# Mutating a minibinder against a bacterial endonuclease

Target, a bacterial endonuclease (possibly one domain of it): MNKKFIQLAKDRNLLYRGGFLPYNPTLLEHARNLRKHATPEERKLWKFLKSLPIRVLRQRPIDHYIVDFYIPAQNTVIEIDGGQHFSEVGKQMDSTRTKTLELYDLKVLRYTNLEIISEFDAVCKLLYSEFALDR

Starting binder, 71 residues: MLTDEELKEQVREFLKEAAKKKPLFRDPEEMLQPDDLDIVLMNFVDYQDENGLSEDQTLAEAKRAIIEVLQ

A model of the two together, with the target as the first chain:
Amino acid sequence: MNKKFIQLAKDRNLLYRGGFLPYNPTLLEHARNLRKHATPEERKLWKFLKSLPIRVLRQRPIDHYIVDFYIPAQNTVIEIDGGQHFSEVGKQMDSTRTKTLELYDLKVLRYTNLEIISEFDAVCKLLYSEFALDR
Amino acid sequence: MLTDEELKEQVREFLKEAAKKKPLFRDPEEMLQPDDLDIVLMNFVDYQDENGLSEDQTLAEAKRAIIEVLQ
Repeated sequence: MNKKFIQLAKDRNLLYRGGFLPYNPTLLEHARNLRKHATPEERKLWKFLKSLPIRVLRQRPIDHYIVDFYIPAQNTVIEIDGGQHFSEVGKQMDSTRTKTLELYDLKVLRYTNLEIISEFDAVCKLLYSEFALDR
Repeated sequence: MLTDEELKEQVREFLKEAAKKKPLFRDPEEMLQPDDLDIVLMNFVDYQDENGLSEDQTLAEAKRAIIEVLQ
């Protein structure tokens, strides 16, 4: 087990076991609810990601957050932002979330709802390249 | 709506698939410990979602089904 993650789990009161990143196990019920009530943009991206030859998990608890998509083999998180990050509070919360996820050696990719709706082919092409599937 | 036997059958298939891959879990008896059972539960829920299976059960029902299959 990773020594940094053991300390993070202890300090942040998280479960760290069984090959998962440290997470708050009480989030599992909320994560299931988020899958049941996925937005159209989340469903659209999920359909594409599920077609790839890589394991993708959706609405995954990591730390005290539930991330939209998690790709274990690539140490990557994908987040779809609702486009409401213009406030200073929203920007600070996004920064804190990203910094926390990066403590677990995760890369965070963010796309807006508008990008998913209006530029989806470009998003898919970028993800193909990111995961080295276009070689 | 899943019957109890349909849910247990999904759990059995999940455990068979998990055993073919790298073992993520210790022996079945050790999987019944509270923290390990939460891990098995999360993996089972992932399995249902990944395979497009019905998740028409509560977490408590799924946990009970896992316990009954492992015993």

The site is rich in basic side chains, including target Arg17, Arg32, Arg35, Arg55, Arg58 and Arg60, with hydrophobic surface at Phe20, Tyr23, Leu28 and Leu57. The binder lays its third helix across it, helped by the following loop and fourth helix. All structures and outcomes here are computed, not measured. Each step mutates the best design so far, called the parent.

## 1. V45M+Q57S

V45M+Q57S leaves predicted binding about unchanged. Binder Met45 keeps valine's contact with target Arg32 and adds Arg35, while binder Ser57 loses a backbone hydrogen bond to target Arg32. The pose shifts, and gains may offset losses. The parent stays.

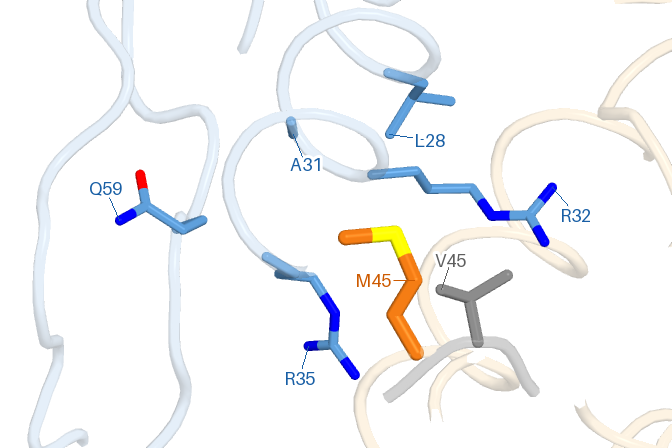
V45M near target Arg32 and Arg35, with the old side chain gray, the new one orange and target residues blue. Each close-up shows one of several predicted models, with close polar atoms joined by dashes; some don't hold up in repeat predictions, and the text doesn't count them.

## 2. E13A+I39V+D46E+G52D

The calculation strongly favors E13A+I39V+D46E+G52D. Binder Asp52 forms a salt bridge with target Lys50, where glycine had no steady partner. The longer binder Glu46 keeps its salt bridge to target Arg60 and now also lies against it. Binder Val39 retains target Arg17 and Phe20 but gives up Leu15 and Tyr23, and binder position 13 makes no steady contact either way.

Better pairing of acids with this basic surface is a plausible cause, though no mutation is isolated. All four carry forward.

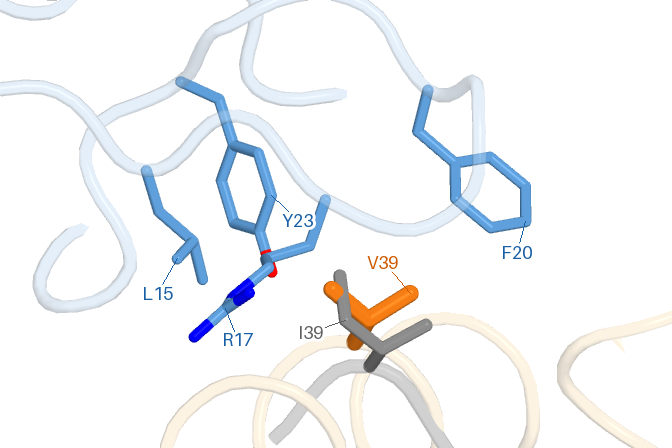
I39V beside target Leu15, Arg17, Phe20 and Tyr23.

## 3. L24A+D35E+E50K+E55D

L24A+D35E+E50K+E55D is a large predicted loss. Binder positions 35, 50 and 55 lose their salt bridges to target Arg17, Arg55 and Arg35, respectively, and binder Ala24 drops a faint contact with target Gly18. New contacts from the binder's N-terminus apparently cannot make up for the weaker charge pairing.

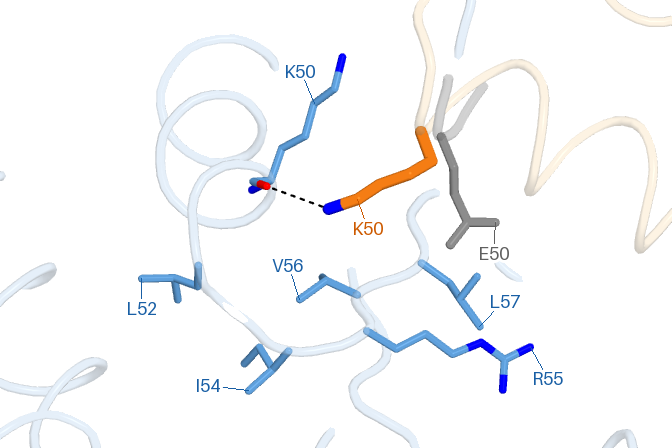
E50K near target Lys50, Arg55 and Leu57.

## 4. L41M+D49I

L41M+D49I gives a much poorer predicted binder. Binder Ile49 sits against target Arg35, Trp46 and Leu57 but cannot replace aspartate's salt bridge to target Arg58. Binder Met41 only grazes target Leu28, where leucine was well seated. Either change to the third helix could be responsible.

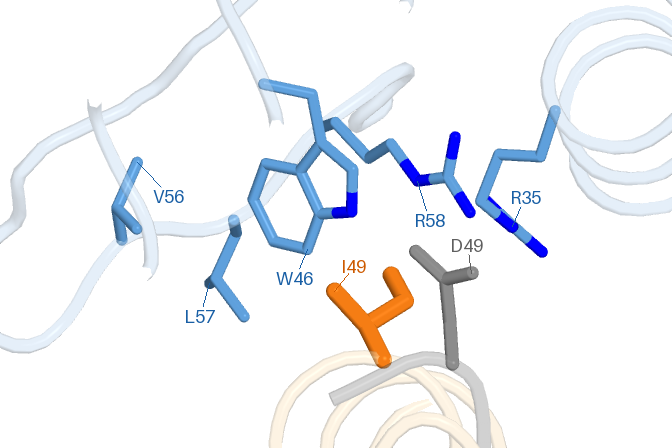
D49I among target Arg35, Trp46, Leu57 and Arg58.

## 5. N43D+E50R+E55D+L59F

N43D+E50R+E55D+L59F is strongly disfavored by the calculation. Binder Asp43 gains a salt bridge to target Arg55, but the charge reversal at binder position 50 removes the existing one. Binder Asp55, perhaps too short, loses its salt bridges to target Arg32 and Arg35. Binder Phe59 keeps leucine's partners.

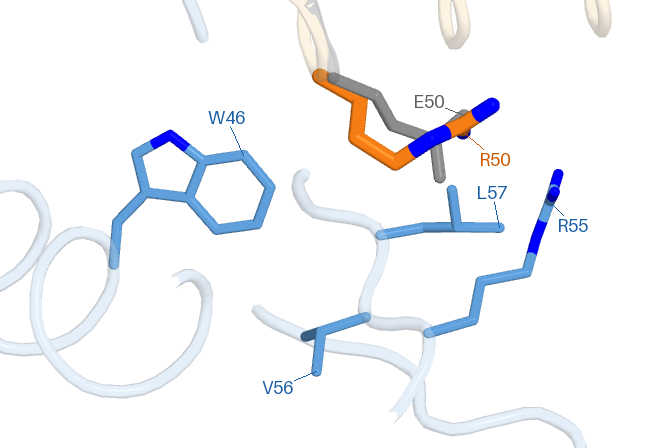
E50R near target Trp46, Arg55 and Val56.

## 6. K22R+F25W+D36N+E50T

A large predicted loss follows K22R+F25W+D36N+E50T. Binder loop positions 22 and 25 both let go of target Phe20, suggesting that the larger side chains fit poorly. Binder Thr50 cannot form the salt bridge to target Arg55, and binder position 36 remains marginal.

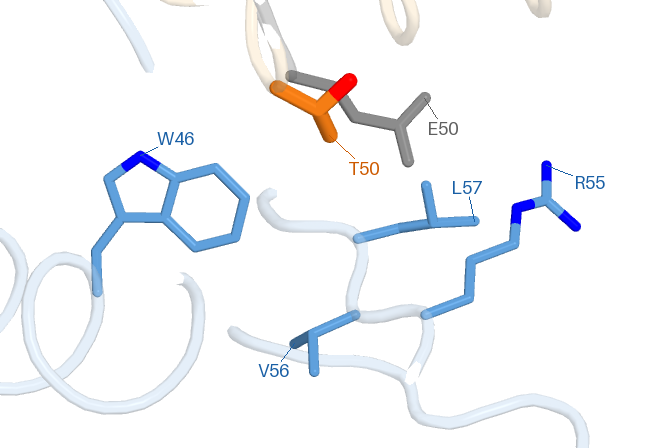
E50T beside target Trp46, Arg55 and Leu57.

## 7. D49E+E50F

D49E+E50F is a far poorer predicted binder, with no reliable placement on the target. In the parent, these neighboring acids pair with target Arg58 and Arg55. Lengthening one and making the other aromatic may disrupt both pairs.

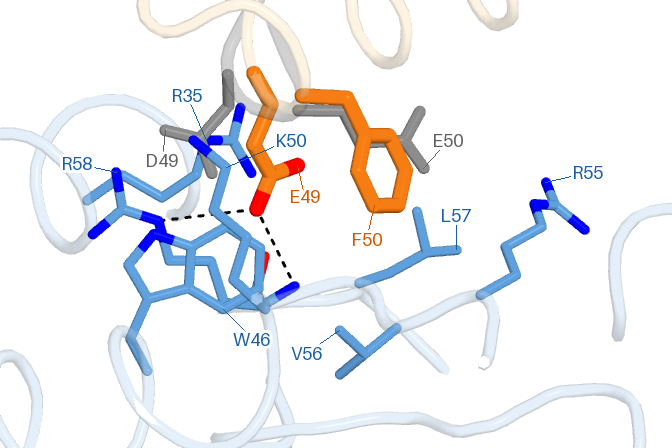
D49E+E50F with target Arg35, Arg55 and Arg58.

## 8. K22H+Q33E+V45D+E55G

The calculation strongly disfavors K22H+Q33E+V45D+E55G. Binder Asp45 trades hydrophobic contact with target Leu28 for a salt bridge to target Arg32. Binder Gly55 loses target Arg32 and Arg35, binder His22 loses target Phe20, and binder position 33 stays unengaged. Extra negative charge does not seem to help when existing contacts are sacrificed.

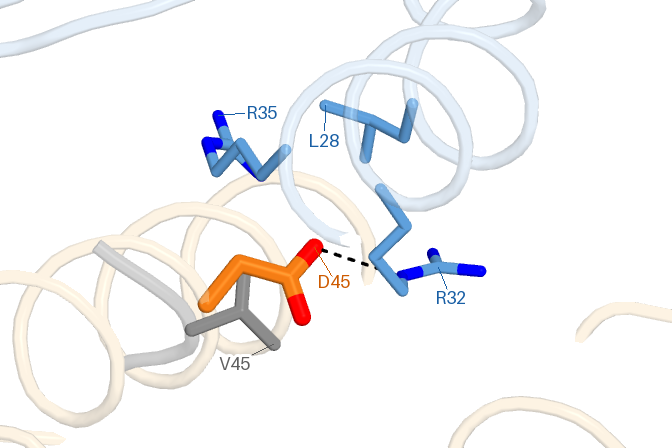
V45D near target Leu28, Arg32 and Arg35.

## 9. L41V+D49N

L41V+D49N brings a large predicted loss and leaves the binding geometry uncertain. Both mutations look conservative, but valine may fall short of target Leu28, and asparagine lacks the charge that paired with target Arg58.

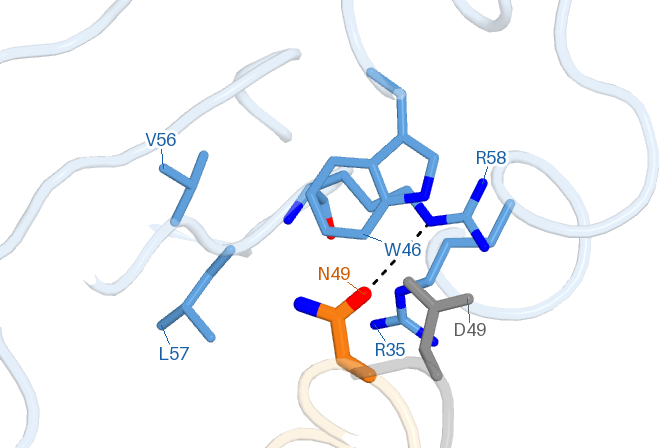
D49N with target Arg35, Trp46 and Arg58.

## 10. M42F+V45F+E55Q+L59V

M42F+V45F+E55Q+L59V is heavily disfavored by the calculation, and no trustworthy complex emerges. The parent's flexible Met42 fits among target Tyr23, Leu28, Arg60 and Pro61, where a rigid ring may not. The other mutations reshape the contact with target Leu28 and neutralize a partner of target Arg32, so the cause is unresolved.

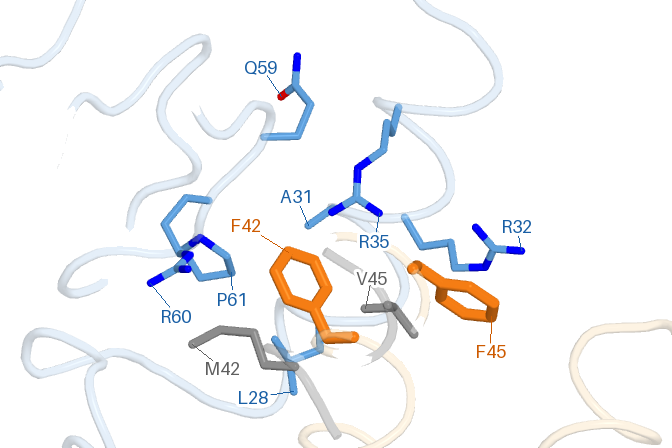
M42F+V45F near target Leu28, Arg32, Arg60 and Pro61.

## 11. F25M+L41G+E55D+L59F

F25M+L41G+E55D+L59F yields a much poorer predicted binder that cannot be placed with confidence. The replaced residues engaged target Phe20, Leu28 and Arg32, among others. Glycine at binder position 41 removes a hydrophobic side chain and may also loosen the third helix.

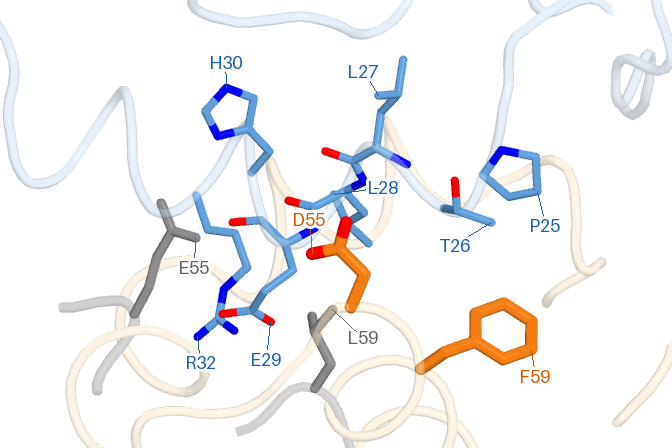
E55D+L59F, overlaid on the parent's pose, near target Leu28, Glu29 and Arg32.

## 12. K21R+Q57F

K21R+Q57F is a predicted gain. Binder Arg21, in the first helix, rests against target Arg55, where lysine had no steady contact. Arginines can stack their flat guanidinium groups despite like charge, which may apply here. Binder Phe57 keeps the backbone hydrogen bond to target Arg32.

Elsewhere, binder Asp36 and Asp38 gain contacts with target Arg17 and Tyr23, respectively, while binder Glu55 loses its salt bridge to target Arg35. Neither mutation can be credited alone, and both carry forward.

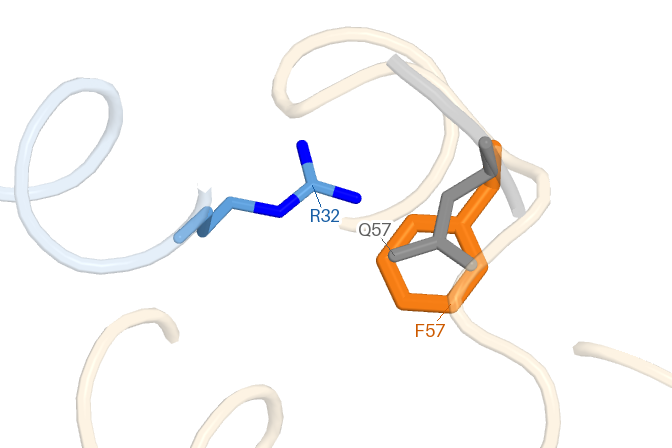
Q57F beside target Arg32.

## 13. E46D+E55M

E46D+E55M is disfavored by the calculation. Binder Asp46 keeps the salt bridge to target Arg60 and adds one to Arg35, but no longer lies against Arg60. Binder Met55 exchanges a salt bridge to target Arg32 for packing against target Arg35 and Lys36. The result is consistent with glutamate suiting either position, or both.

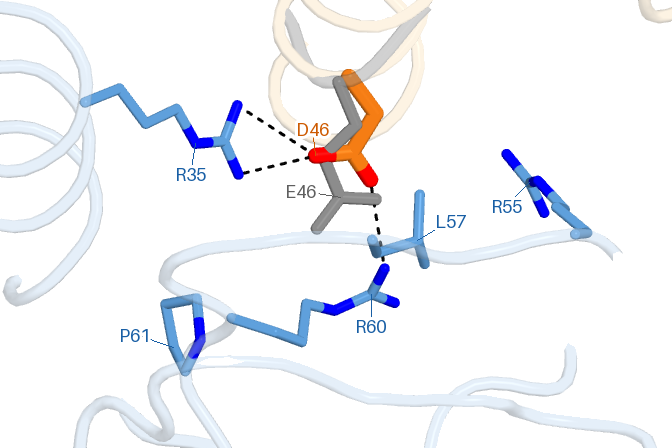
E46D near target Arg35, Leu57 and Arg60.

## 14. L24F+E50K

L24F+E50K makes essentially no predicted difference, so the parent stays. Binder Phe24 meets target Gly18 as leucine did. Binder Lys50 loses target Arg55 and Leu57 but keeps its backbone hydrogen bond to the target's own Lys50. The salt bridge from binder Glu50 thus looks dispensable here, perhaps because binder Glu46 gains one to target Arg35.

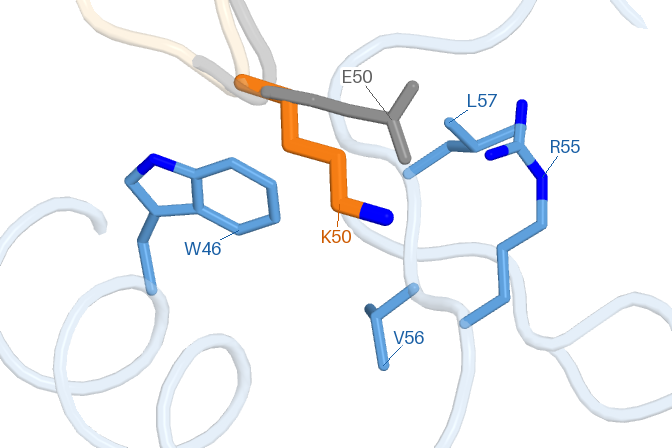
E50K with target Trp46, Arg55 and Leu57.

## 15. D49N+E50Y

D49N+E50Y produces a large predicted loss. Binder Asn49 hydrogen-bonds to the backbone of target Arg58 in place of the salt bridge, and binder Tyr50 leans on target Arg55 and Leu57 without charge pairing. Binder Arg21 and Lys22 also lose contacts. Given step 14, neutralizing binder Asp49 is a reasonable suspect.

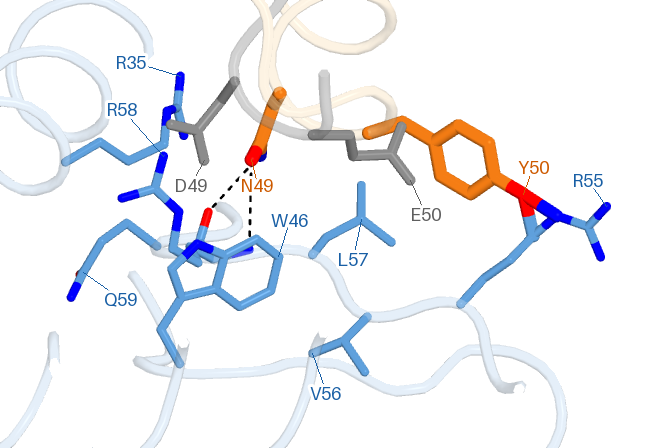
D49N+E50Y near target Arg35, Arg55, Leu57 and Arg58.

## 16. V45F+E50N

The calculation strongly disfavors V45F+E50N. Binder Phe45 meets target Leu28 and Arg32, as valine did. Binder Asn50 contacts target Trp46 and loses glutamate's partners, including the backbone hydrogen bond. Contacts with target Leu15, Gly18 and Gly19 also disappear, so the binder may be seated less well.

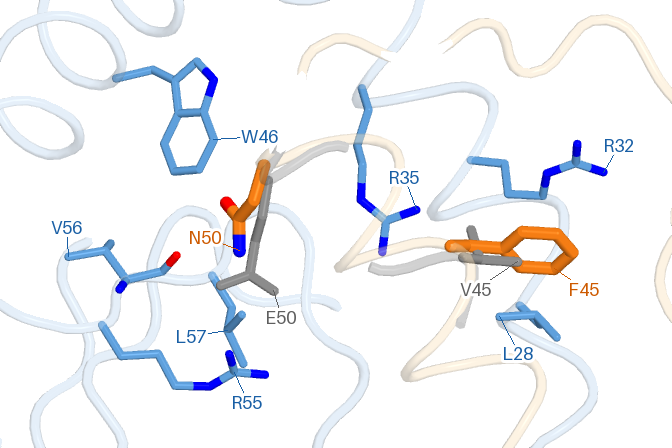
V45F+E50N with target Leu28, Arg32, Trp46 and Arg55.

## 17. D36Q+V39Y+D49K+L59Q

D36Q+V39Y+D49K+L59Q is a far poorer predicted binder, without a dependable bound structure. It removes acids that paired with target Arg17 and Arg58, adds bulk near target Phe20 and Tyr23, and makes a partner of target Leu28 polar. Any of these could contribute.

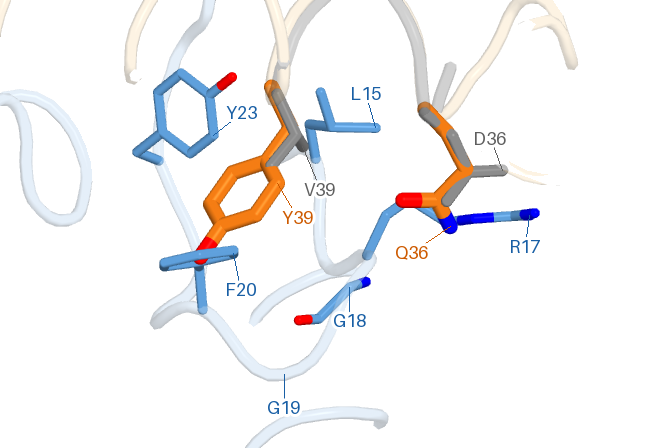
D36Q+V39Y, overlaid on the parent's pose, near target Arg17, Phe20 and Tyr23.

## What this target wants

The best design comes from step 12. It carries E13A+K21R+I39V+D46E+G52D+Q57F and is a large predicted gain over the start.

Final sequence: MLTDEELKEQVRAFLKEAAKRKPLFRDPEEMLQPDDLDVVLMNFVEYQDENDLSEDFTLAEAKRAIIEVLQ

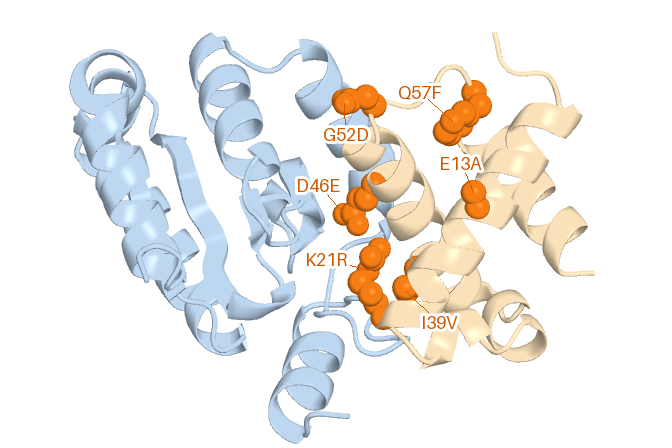
The final complex, with the target pale blue, the binder pale orange and side chains that differ from the start as orange spheres.

The predictions favor acids placed to meet particular basic residues: binder Asp36, Glu46, Asp49, Asp52 and Glu55 pair with target Arg17, Arg60, Arg58, Lys50 and Arg32, respectively. Every variant replacing binder Asp49 or Glu55 is disfavored, although other mutations always accompany them. Glutamate is the safer choice at binder position 50, but lysine is tolerated in a variant that keeps the backbone hydrogen bond.

They also favor aliphatic side chains at binder Val39, Leu41, Met42, Val45 and Leu59, covering target Phe20, Tyr23 and Leu28, with binder Lys22 and Phe25 flanking target Phe20. Binder Arg21 and Phe57 are favored as a pair. Avoid combinations that strip out paired acids, replace binder Leu41, or put aromatic rings at the aliphatic positions.